# Substitutions in a minibinder against FosB

The target was the bacterial metallothiol transferase FosB.

Target sequence: MTIELDHTIVPSRSQVKSAKLLAELLGVSWAEKSVGPFSPVYINSGLTLDFQETDEEFPIYHVCFRVTEDEFDTILDRIKAAGIKYRSTLRGRMDMQINTAFGGRMIYWNEPDGHQWEMLTVSYARQES

Starting minibinder: SLAERLLDRAAAFAKKYRKTREERYRDEAERVLIELAREILREQGRDPSNVTIDPDDFDNFITLAGSSLWESKQEALAFVADLLN

This is the structural model for those sequences.
Amino acid sequence: MTIELDHTIVPSRSQVKSAKLLAELLGVSWAEKSVGPFSPVYINSGLTLDFQETDEEFPIYHVCFRVTEDEFDTILDRIKAAGIKYRSTLRGRMDMQINTAFGGRMIYWNEPDGHQWEMLTVSYARQES
Amino acid sequence: SLAERLLDRAAAFAKKYRKTREERYRDEAERVLIELAREILREQGRDPSNVTIDPDDFDNFITLAGSSLWESKQEALAFVADLLN
């Protein structure tokens, strides 16, 4: 099977600020503009998040990034250095705890528009029962 | 209950803030959330007089309440109660 998610759109009140922040935290490339009206964040060689600035109401998105143990450490250090609070559960308080209940490590944090980012080292979405 | 009505009120202001981005609605959501926190403390027999809420937890409340992301009022009330510990 060769289907890949190539790109998806993330609504934002400030696409350049949103794209820059995420890209700097993850340690990936980004641009102020792409082929279309978007600010892309190049998650890896096969996936782009296209931030699109809008004045319209938009829903909260939740996106999870699977990362290596070393990437987790580096990204978490950047989150802390940026003064960003994080949490161990999707809908809980900012407890500054790492979730280890599903194997590996996992945290959530919010971006300025309220979208919920997550990173983990072991996928719980693809675990065998 | 009064706590449930205060939660509904704070959530309504959070929804207006998300739709309009007008700071007055964010300010009203905060005021009502503090009153909700005081009511929860009263229900627990605790002193309600010195309630503060971490700005980042308040921003998370705005997101969760403003987008109706909790699965029940009980979950939402538990979230607020947890901020008080």

Every structure and effect described here was computed, not measured, and rests on how a prediction model judged the interface.

## Variant 1: Arg18Phe and Asp57Val

The binder's Arg18, in helix 1, lay against target Ile60 and hydrogen-bonded to the backbone of target Asp113. Its Asp57, in helix 3, touched target Met94 and bonded to that residue's backbone. With phenylalanine and valine in their places, the design ranked far lower than the start and could not be placed confidently on FosB. Neither new side chain can form such hydrogen bonds, a plausible cause, although the two effects could not be separated.

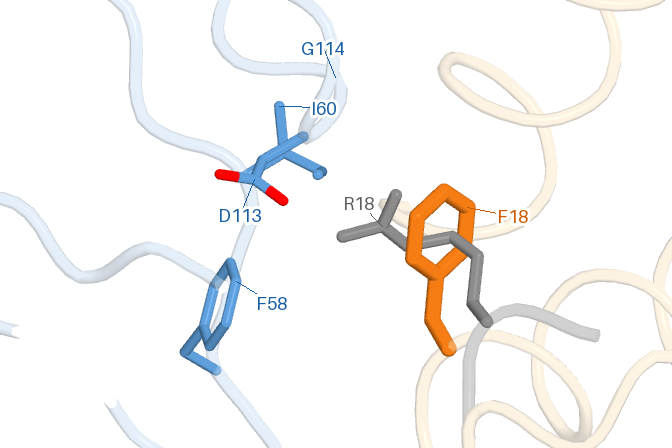
Arg18Phe, with the old side chain in gray, the new one in orange and target Phe58, Ile60, Asp113 and Gly114 in blue. In every panel, a dashed line is a polar contact in that particular model; only those that persist from model to model count as bonds in the text.

## Variant 2: Asp57Arg

The starting design remained the incumbent, the best so far. Here only its Asp57, the partner of target Met94, changed, becoming arginine. The predicted effect was strongly negative, and no reliable binding geometry emerged. A long, positive side chain probably could not reproduce the aspartate's backbone hydrogen bond.

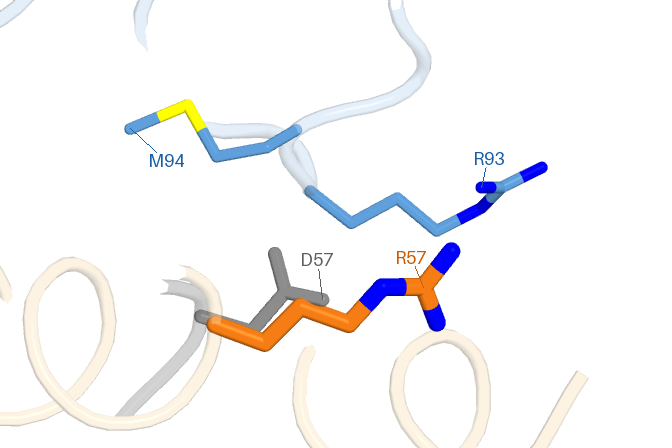
Asp57Arg overlaid on the incumbent's pose, beside target Arg93 and Met94.

## Variant 3: Asp57Met

Methionine replaced the same aspartate, putting an uncharged, flexible chain beside target Met94. The modelled interface deteriorated sharply, leaving the binder's position uncertain. Charge reversal was therefore not needed for a large loss, and hydrophobic contact apparently could not stand in for the polar bond.

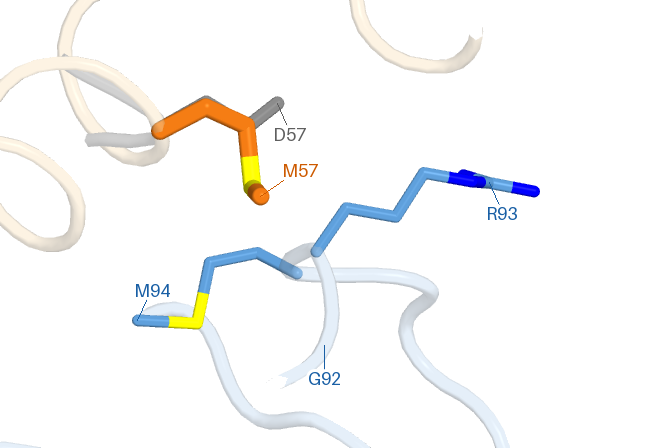
Asp57Met overlaid on the incumbent's pose, near target Gly92, Arg93 and Met94.

## Variant 4: Phe79Leu

Phe79, in binder helix 4, rested against Gly92 and Arg93 in a target loop. The leucine variant ranked far below the incumbent and had no dependable placement. Glycine leaves the backbone exposed, and a flat ring may cover that surface better than a smaller, branched chain.

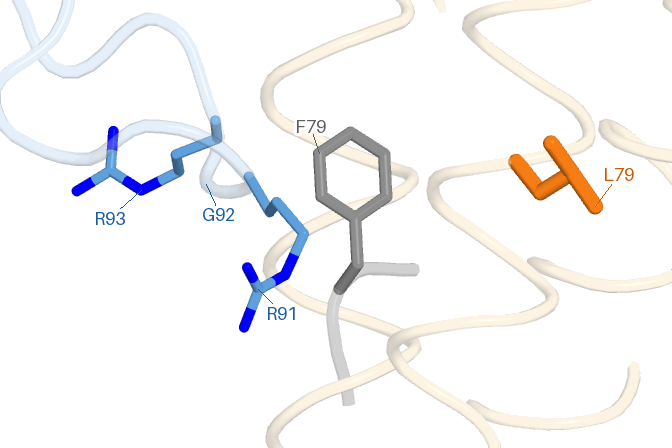
Phe79Leu overlaid on the incumbent's pose, with target Arg91, Gly92 and Arg93.

## Variant 5: Leu69Ile and Leu83Ala

Two binder leucines changed: loop residue Leu69, which touched target Ile60, became isoleucine, and Leu83 in helix 4, which touched target Arg93, became alanine. The predicted effect was large and negative, with the complex left ill-defined. Altered branching at 69, lost bulk at 83 or both could have been responsible.

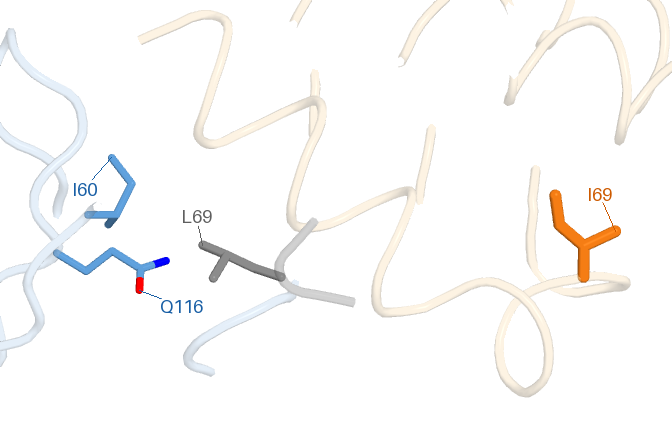
Leu69Ile overlaid on the incumbent's pose, near target Ile60 and Gln116.

## Variant 6: Glu75Arg and Asp82Asn

In binder helix 4, Glu75 and Asp82 formed salt bridges with target Arg91 and Arg93, respectively. When arginine reversed the first charge and asparagine removed the second, the modelled interface deteriorated severely. No trustworthy arrangement was found, but this arginine-rich loop would be expected to prefer acidic partners.

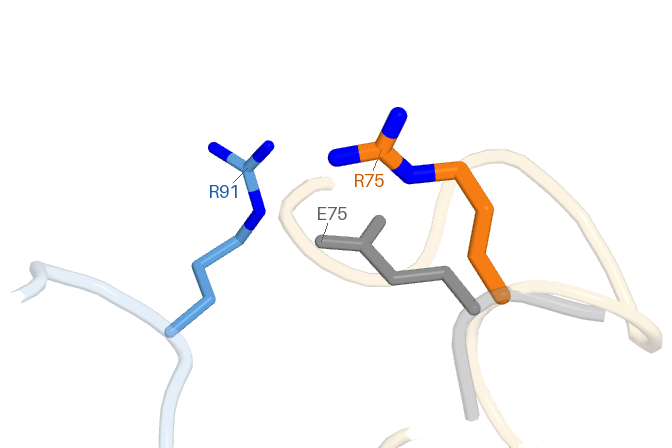
Glu75Arg overlaid on the incumbent's pose, beside target Arg91.

## Variant 7: Leu69Phe

The binder's Leu69, next to target Ile60, was exchanged for phenylalanine. This variant ranked much lower, and its contacts were too uncertain to read. Since both residues are hydrophobic, the ring's size or shape was the likelier problem.

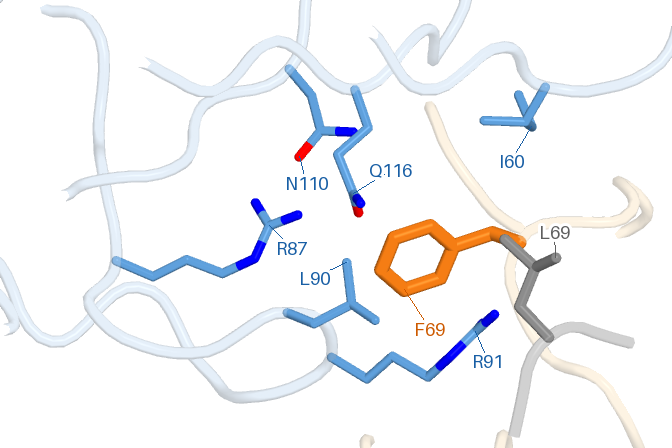
Leu69Phe among target residues including Ile60, Leu90, Arg91 and Gln116.

## Variant 8: Asp57Pro

Proline took the place of binder Asp57, which bonded to the backbone of target Met94. The result was a strongly negative predicted effect, without a credible docked structure. As with the other replacements here, the lost carboxylate was the likely cause, and proline may also have disturbed helix 3.

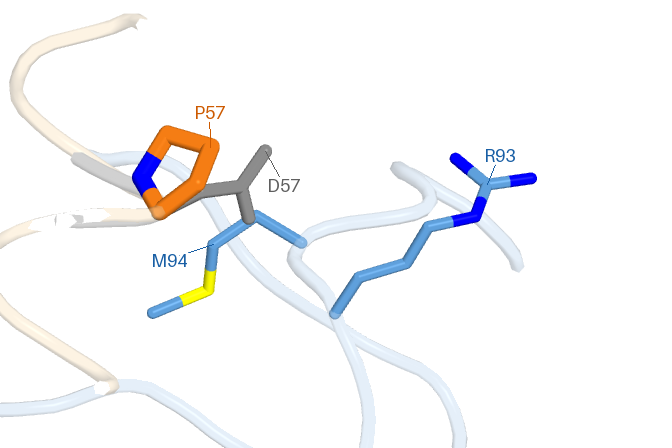
Asp57Pro overlaid on the incumbent's pose, with target Arg93 and Met94.

## Variant 9: Arg21Phe and Trp70Phe

Two binder loop residues became phenylalanine. Arg21 had lain against target Arg13, bringing two positive charges together, while Trp70 had touched target Arg91 and hydrogen-bonded to its backbone. The modelled interface improved, and this variant became the incumbent, carrying both substitutions forward.

Phe21 contacted target Arg13 and Phe58, whereas Phe70 had no consistent partner on FosB. Trading charge repulsion for aromatic packing at 21 may have outweighed the loss at 70, but neither substitution was tested alone.

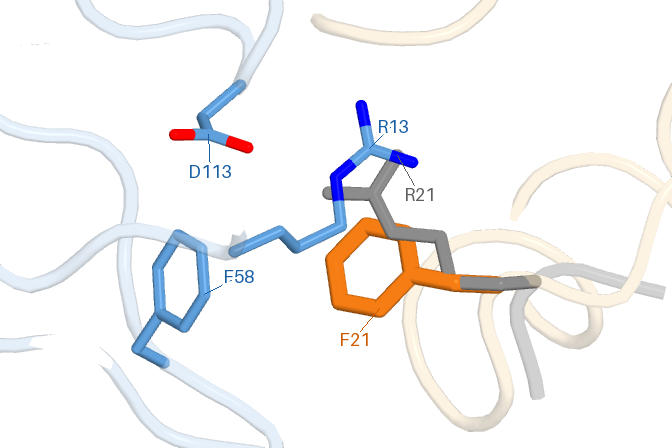
Arg21Phe with target Arg13, Phe58 and Asp113.

## Variant 10: Asp82Asn

The new incumbent's Asp82, which lay against target Arg93 and formed a salt bridge with it, became asparagine. The design ranked lower. Asn82 only grazed the arginine, and because the two side chains are nearly equal in size, the missing charge was the probable reason.

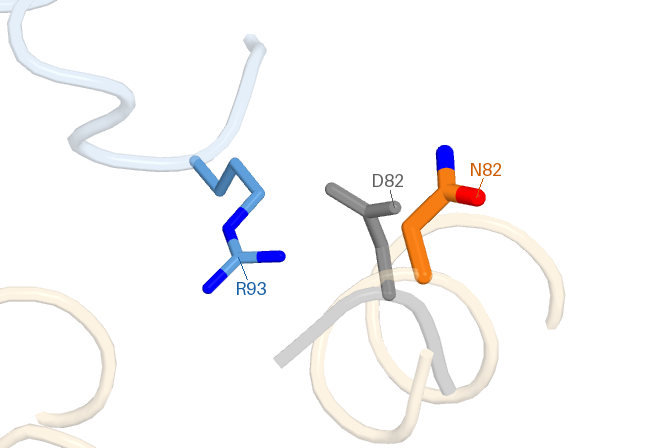
Asp82Asn beside target Arg93.

## Variant 11: Leu83Trp

Binder Leu83, another neighbour of target Arg93, was enlarged to tryptophan. The modelled interface deteriorated greatly. Trp83 still touched the arginine, but binder Asp82 lost its salt bridge to it, and binder Asp57 lost its packing against target Met94.

New contacts also appeared: target Arg93 formed a salt bridge with binder Asp57 and a hydrogen bond with the backbone of binder Asp82, while binder Arg18 bonded to the backbone of target Phe58. The bulky ring seemed to have pushed the region around the target's Arg93 into a less favorable arrangement, despite these gains.

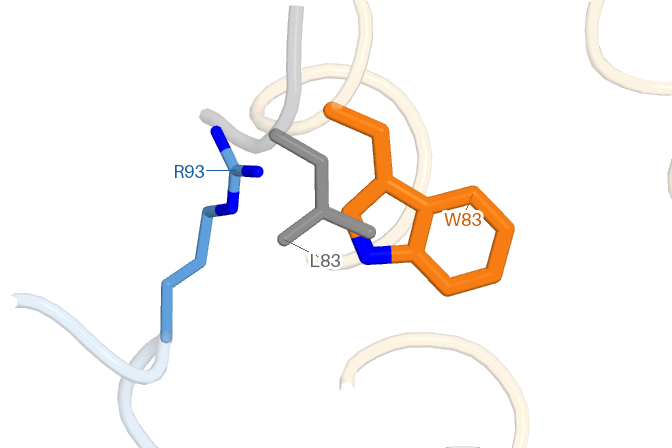
Leu83Trp beside target Arg93.

## Variant 12: Asp54Glu and Leu64Met

Asp54, in a binder loop, formed a salt bridge with target Lys85, and Leu64 in binder helix 3 touched target Arg91. Lengthening them to glutamate and methionine left the ranking essentially unchanged, and the incumbent was kept.

Met64 preserved its contact, and Glu54 touched the lysine without a salt bridge. Binder Asp56 traded its own bridge to that lysine for a hydrogen bond to the lysine's backbone. Binder Arg18 gained a bond to the backbone of target Phe58, and binder Asp57 reached target Arg93, so gains and losses may have cancelled.

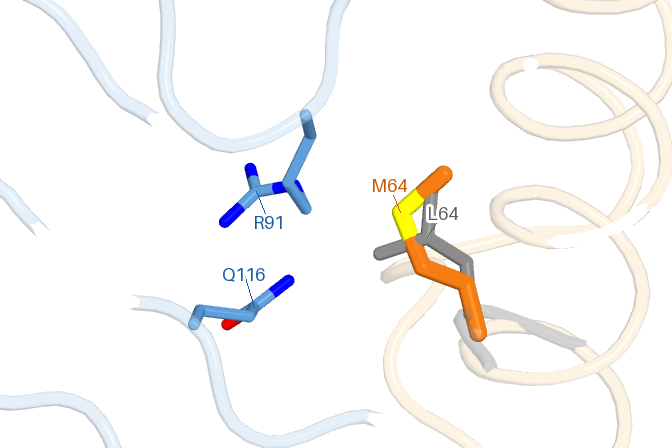
Leu64Met near target Arg91 and Gln116.

## Variant 13: Glu75Asp

In the incumbent, Glu75 lay along target Arg91 and paired with its charge. Shortening it to aspartate had a negative predicted effect. Asp75 made no lasting contact with FosB, and binder Glu71 stopped packing against the arginine, although the backbone of binder Leu69 gained a hydrogen bond to it. The charge apparently needed glutamate's reach.

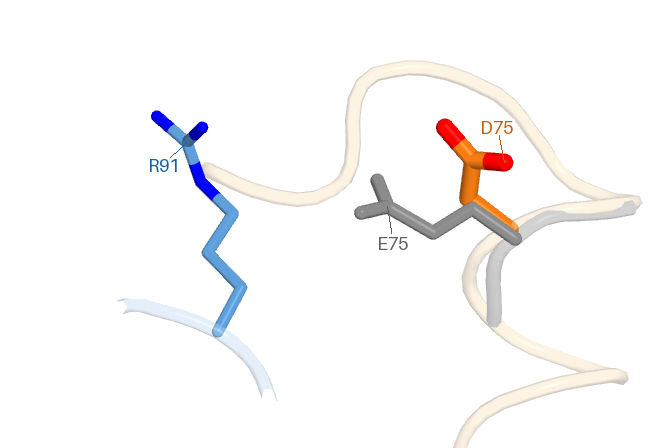
Glu75Asp beside target Arg91.

## Variant 14: Glu71Asp and Glu75Asp

The binder's loop residue Glu71, like Glu75, touched target Arg91 and formed a salt bridge with it. With both shortened to aspartate, the variant ranked below the incumbent. Asp71 kept only the salt bridge, Asp75 again disengaged, and the backbone of binder Leu69 again bonded to the arginine. Given the previous variant, position 75 could have been enough to explain the decline.

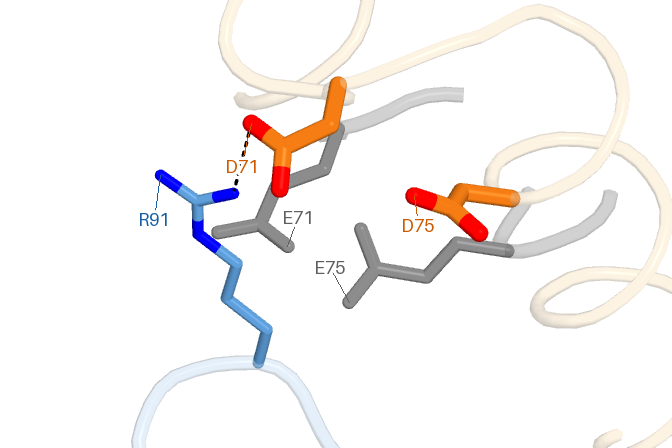
Glu71Asp and Glu75Asp with target Arg91.

## Variant 15: Phe79Tyr

The incumbent's Phe79, by now touching only target Gly92, gained a hydroxyl as tyrosine. The variant ranked higher and became the incumbent. Tyr79 covered both Gly92 and Arg93 of the target, while binder Asp57 ceased packing against target Met94 but kept its hydrogen bond.

Together with the leucine result, this suggested that the loop favors a broad aromatic surface. No new hydrogen bond was seen for the hydroxyl, so its exact role remained unclear.

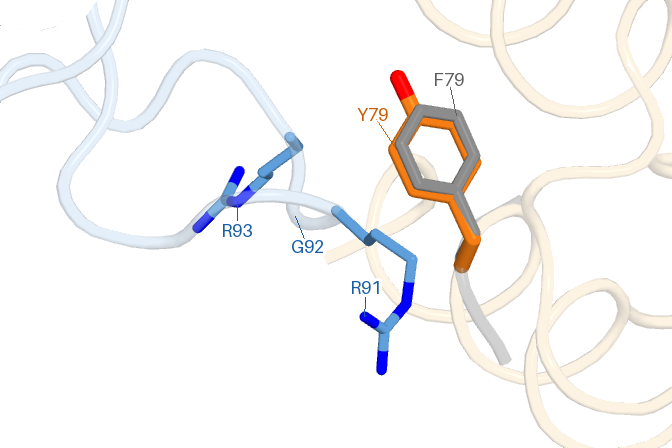
Phe79Tyr with target Arg91, Gly92 and Arg93.

## Variant 16: Arg18Tyr

Tyrosine replaced binder Arg18, which touched target Ile60 and bonded to the backbone of target Asp113. A large deterioration of the modelled interface followed. Tyr18 merely brushed target Arg13, Ile60, Asp113 and Gly114, and a new contact between binder Ser67 and target Ile60 did not compensate. A rigid ring probably could not match arginine's flexible stem and hydrogen-bonding tip.

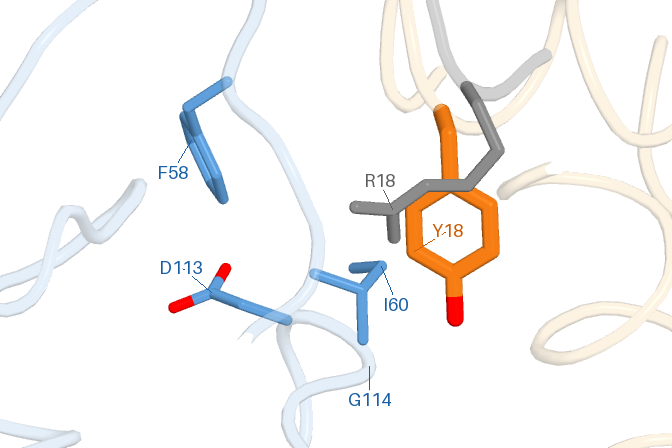
Arg18Tyr near target Phe58, Ile60, Asp113 and Gly114.

## Variant 17: Asp54Tyr and Asp56Gln

Binder Asp54 and Asp56, the latter in helix 3, both formed salt bridges with target Lys85. They became tyrosine and glutamine, and the predicted effect was negative. Tyr54 found no stable partner, while Gln56 touched target Lys85 and Met94. Leaving the lysine without either acid was the likely cost, though each substitution's share was unknown.

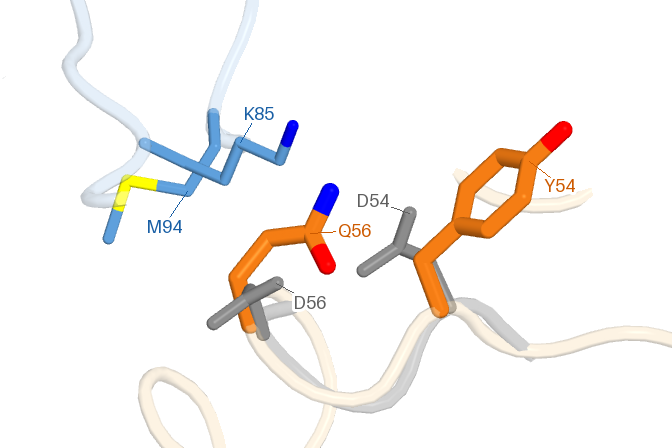
Asp54Tyr and Asp56Gln with target Lys85 and Met94.

## Variant 18: Asn60Ile

Asn60, in binder helix 3, touched target Met94 and hydrogen-bonded to the target's Gly92 backbone and its strand residue Asn110. With isoleucine there, the design ranked far lower. Ile60 contacted target Arg87, Arg93 and Met94 but made neither bond, suggesting that packing could not replace the amide's link between loop and strand.

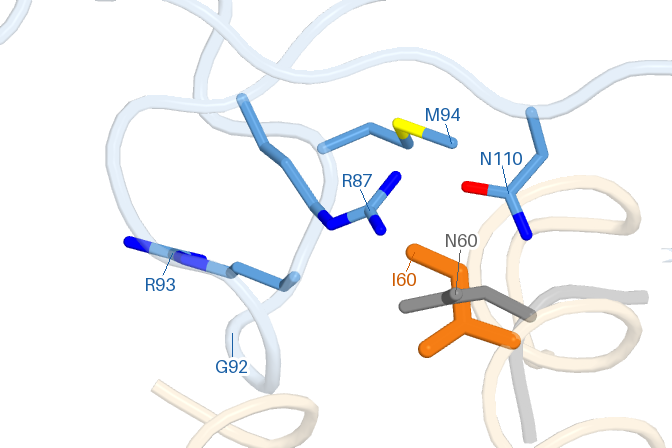
Asn60Ile among target Arg87, Gly92, Arg93, Met94 and Asn110.

## Variant 19: Asp57Tyr

Binder Asp57, whose remaining contact was its hydrogen bond to the backbone of target Met94, became tyrosine. The predicted effect was heavily negative, and the binder's placement became unreliable. This again pointed to a need for a short hydrogen-bond acceptor.

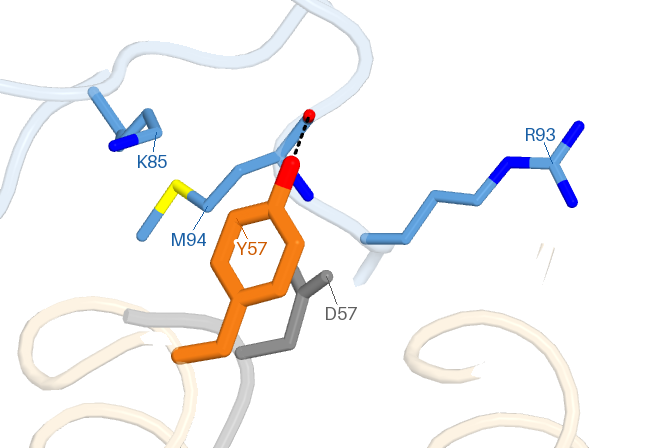
Asp57Tyr near target Lys85, Arg93 and Met94.

## The resulting design

The best design was variant 15, carrying Arg21Phe, Trp70Phe and Phe79Tyr. It ranked far higher than the start, and its interface was predicted with confidence.

Final sequence: SLAERLLDRAAAFAKKYRKTFEERYRDEAERVLIELAREILREQGRDPSNVTIDPDDFDNFITLAGSSLFESKQEALAYVADLLN

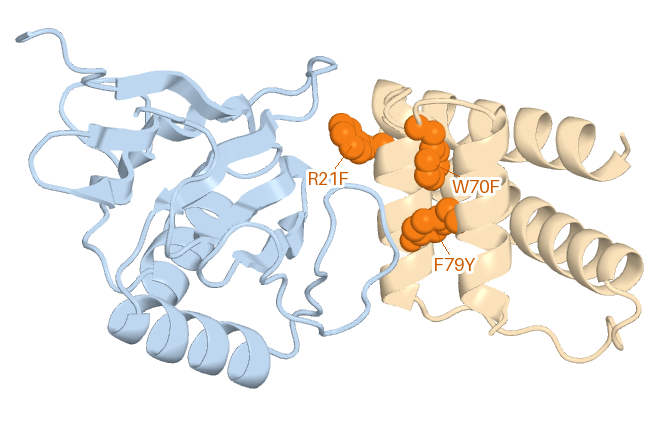
The whole final complex, with the target in pale blue, the binder in pale orange and the side chains that differ from the start as orange spheres.

## What FosB wants from a binder

The predictions favored acids facing the target's basic residues: binder Glu71 and Glu75 at target Arg91, binder Asp82 at target Arg93, and binder Asp54 and Asp56 at target Lys85. Length appeared to matter at binder position 75 and charge at 82, while glutamate at 54 was tolerated alongside methionine at 64.

They also favored keeping the binder's Arg18, Asp57 and Asn60, which hydrogen-bonded to the target backbone. Every variant that altered one of them ranked far lower.

For packing, the preferred binder had tyrosine at 79, over target Gly92 and Arg93, and leucines at 69 and 83. Phenylalanine at 21, beside target Arg13 and Phe58, was favored in combination with phenylalanine at 70.

The predictions argued against larger rings at binder positions 69 and 83, losing the ring at 79, and trading backbone-directed hydrogen bonds for hydrophobic bulk. More tentatively, they also argued against placing positive charges next to the target's arginines.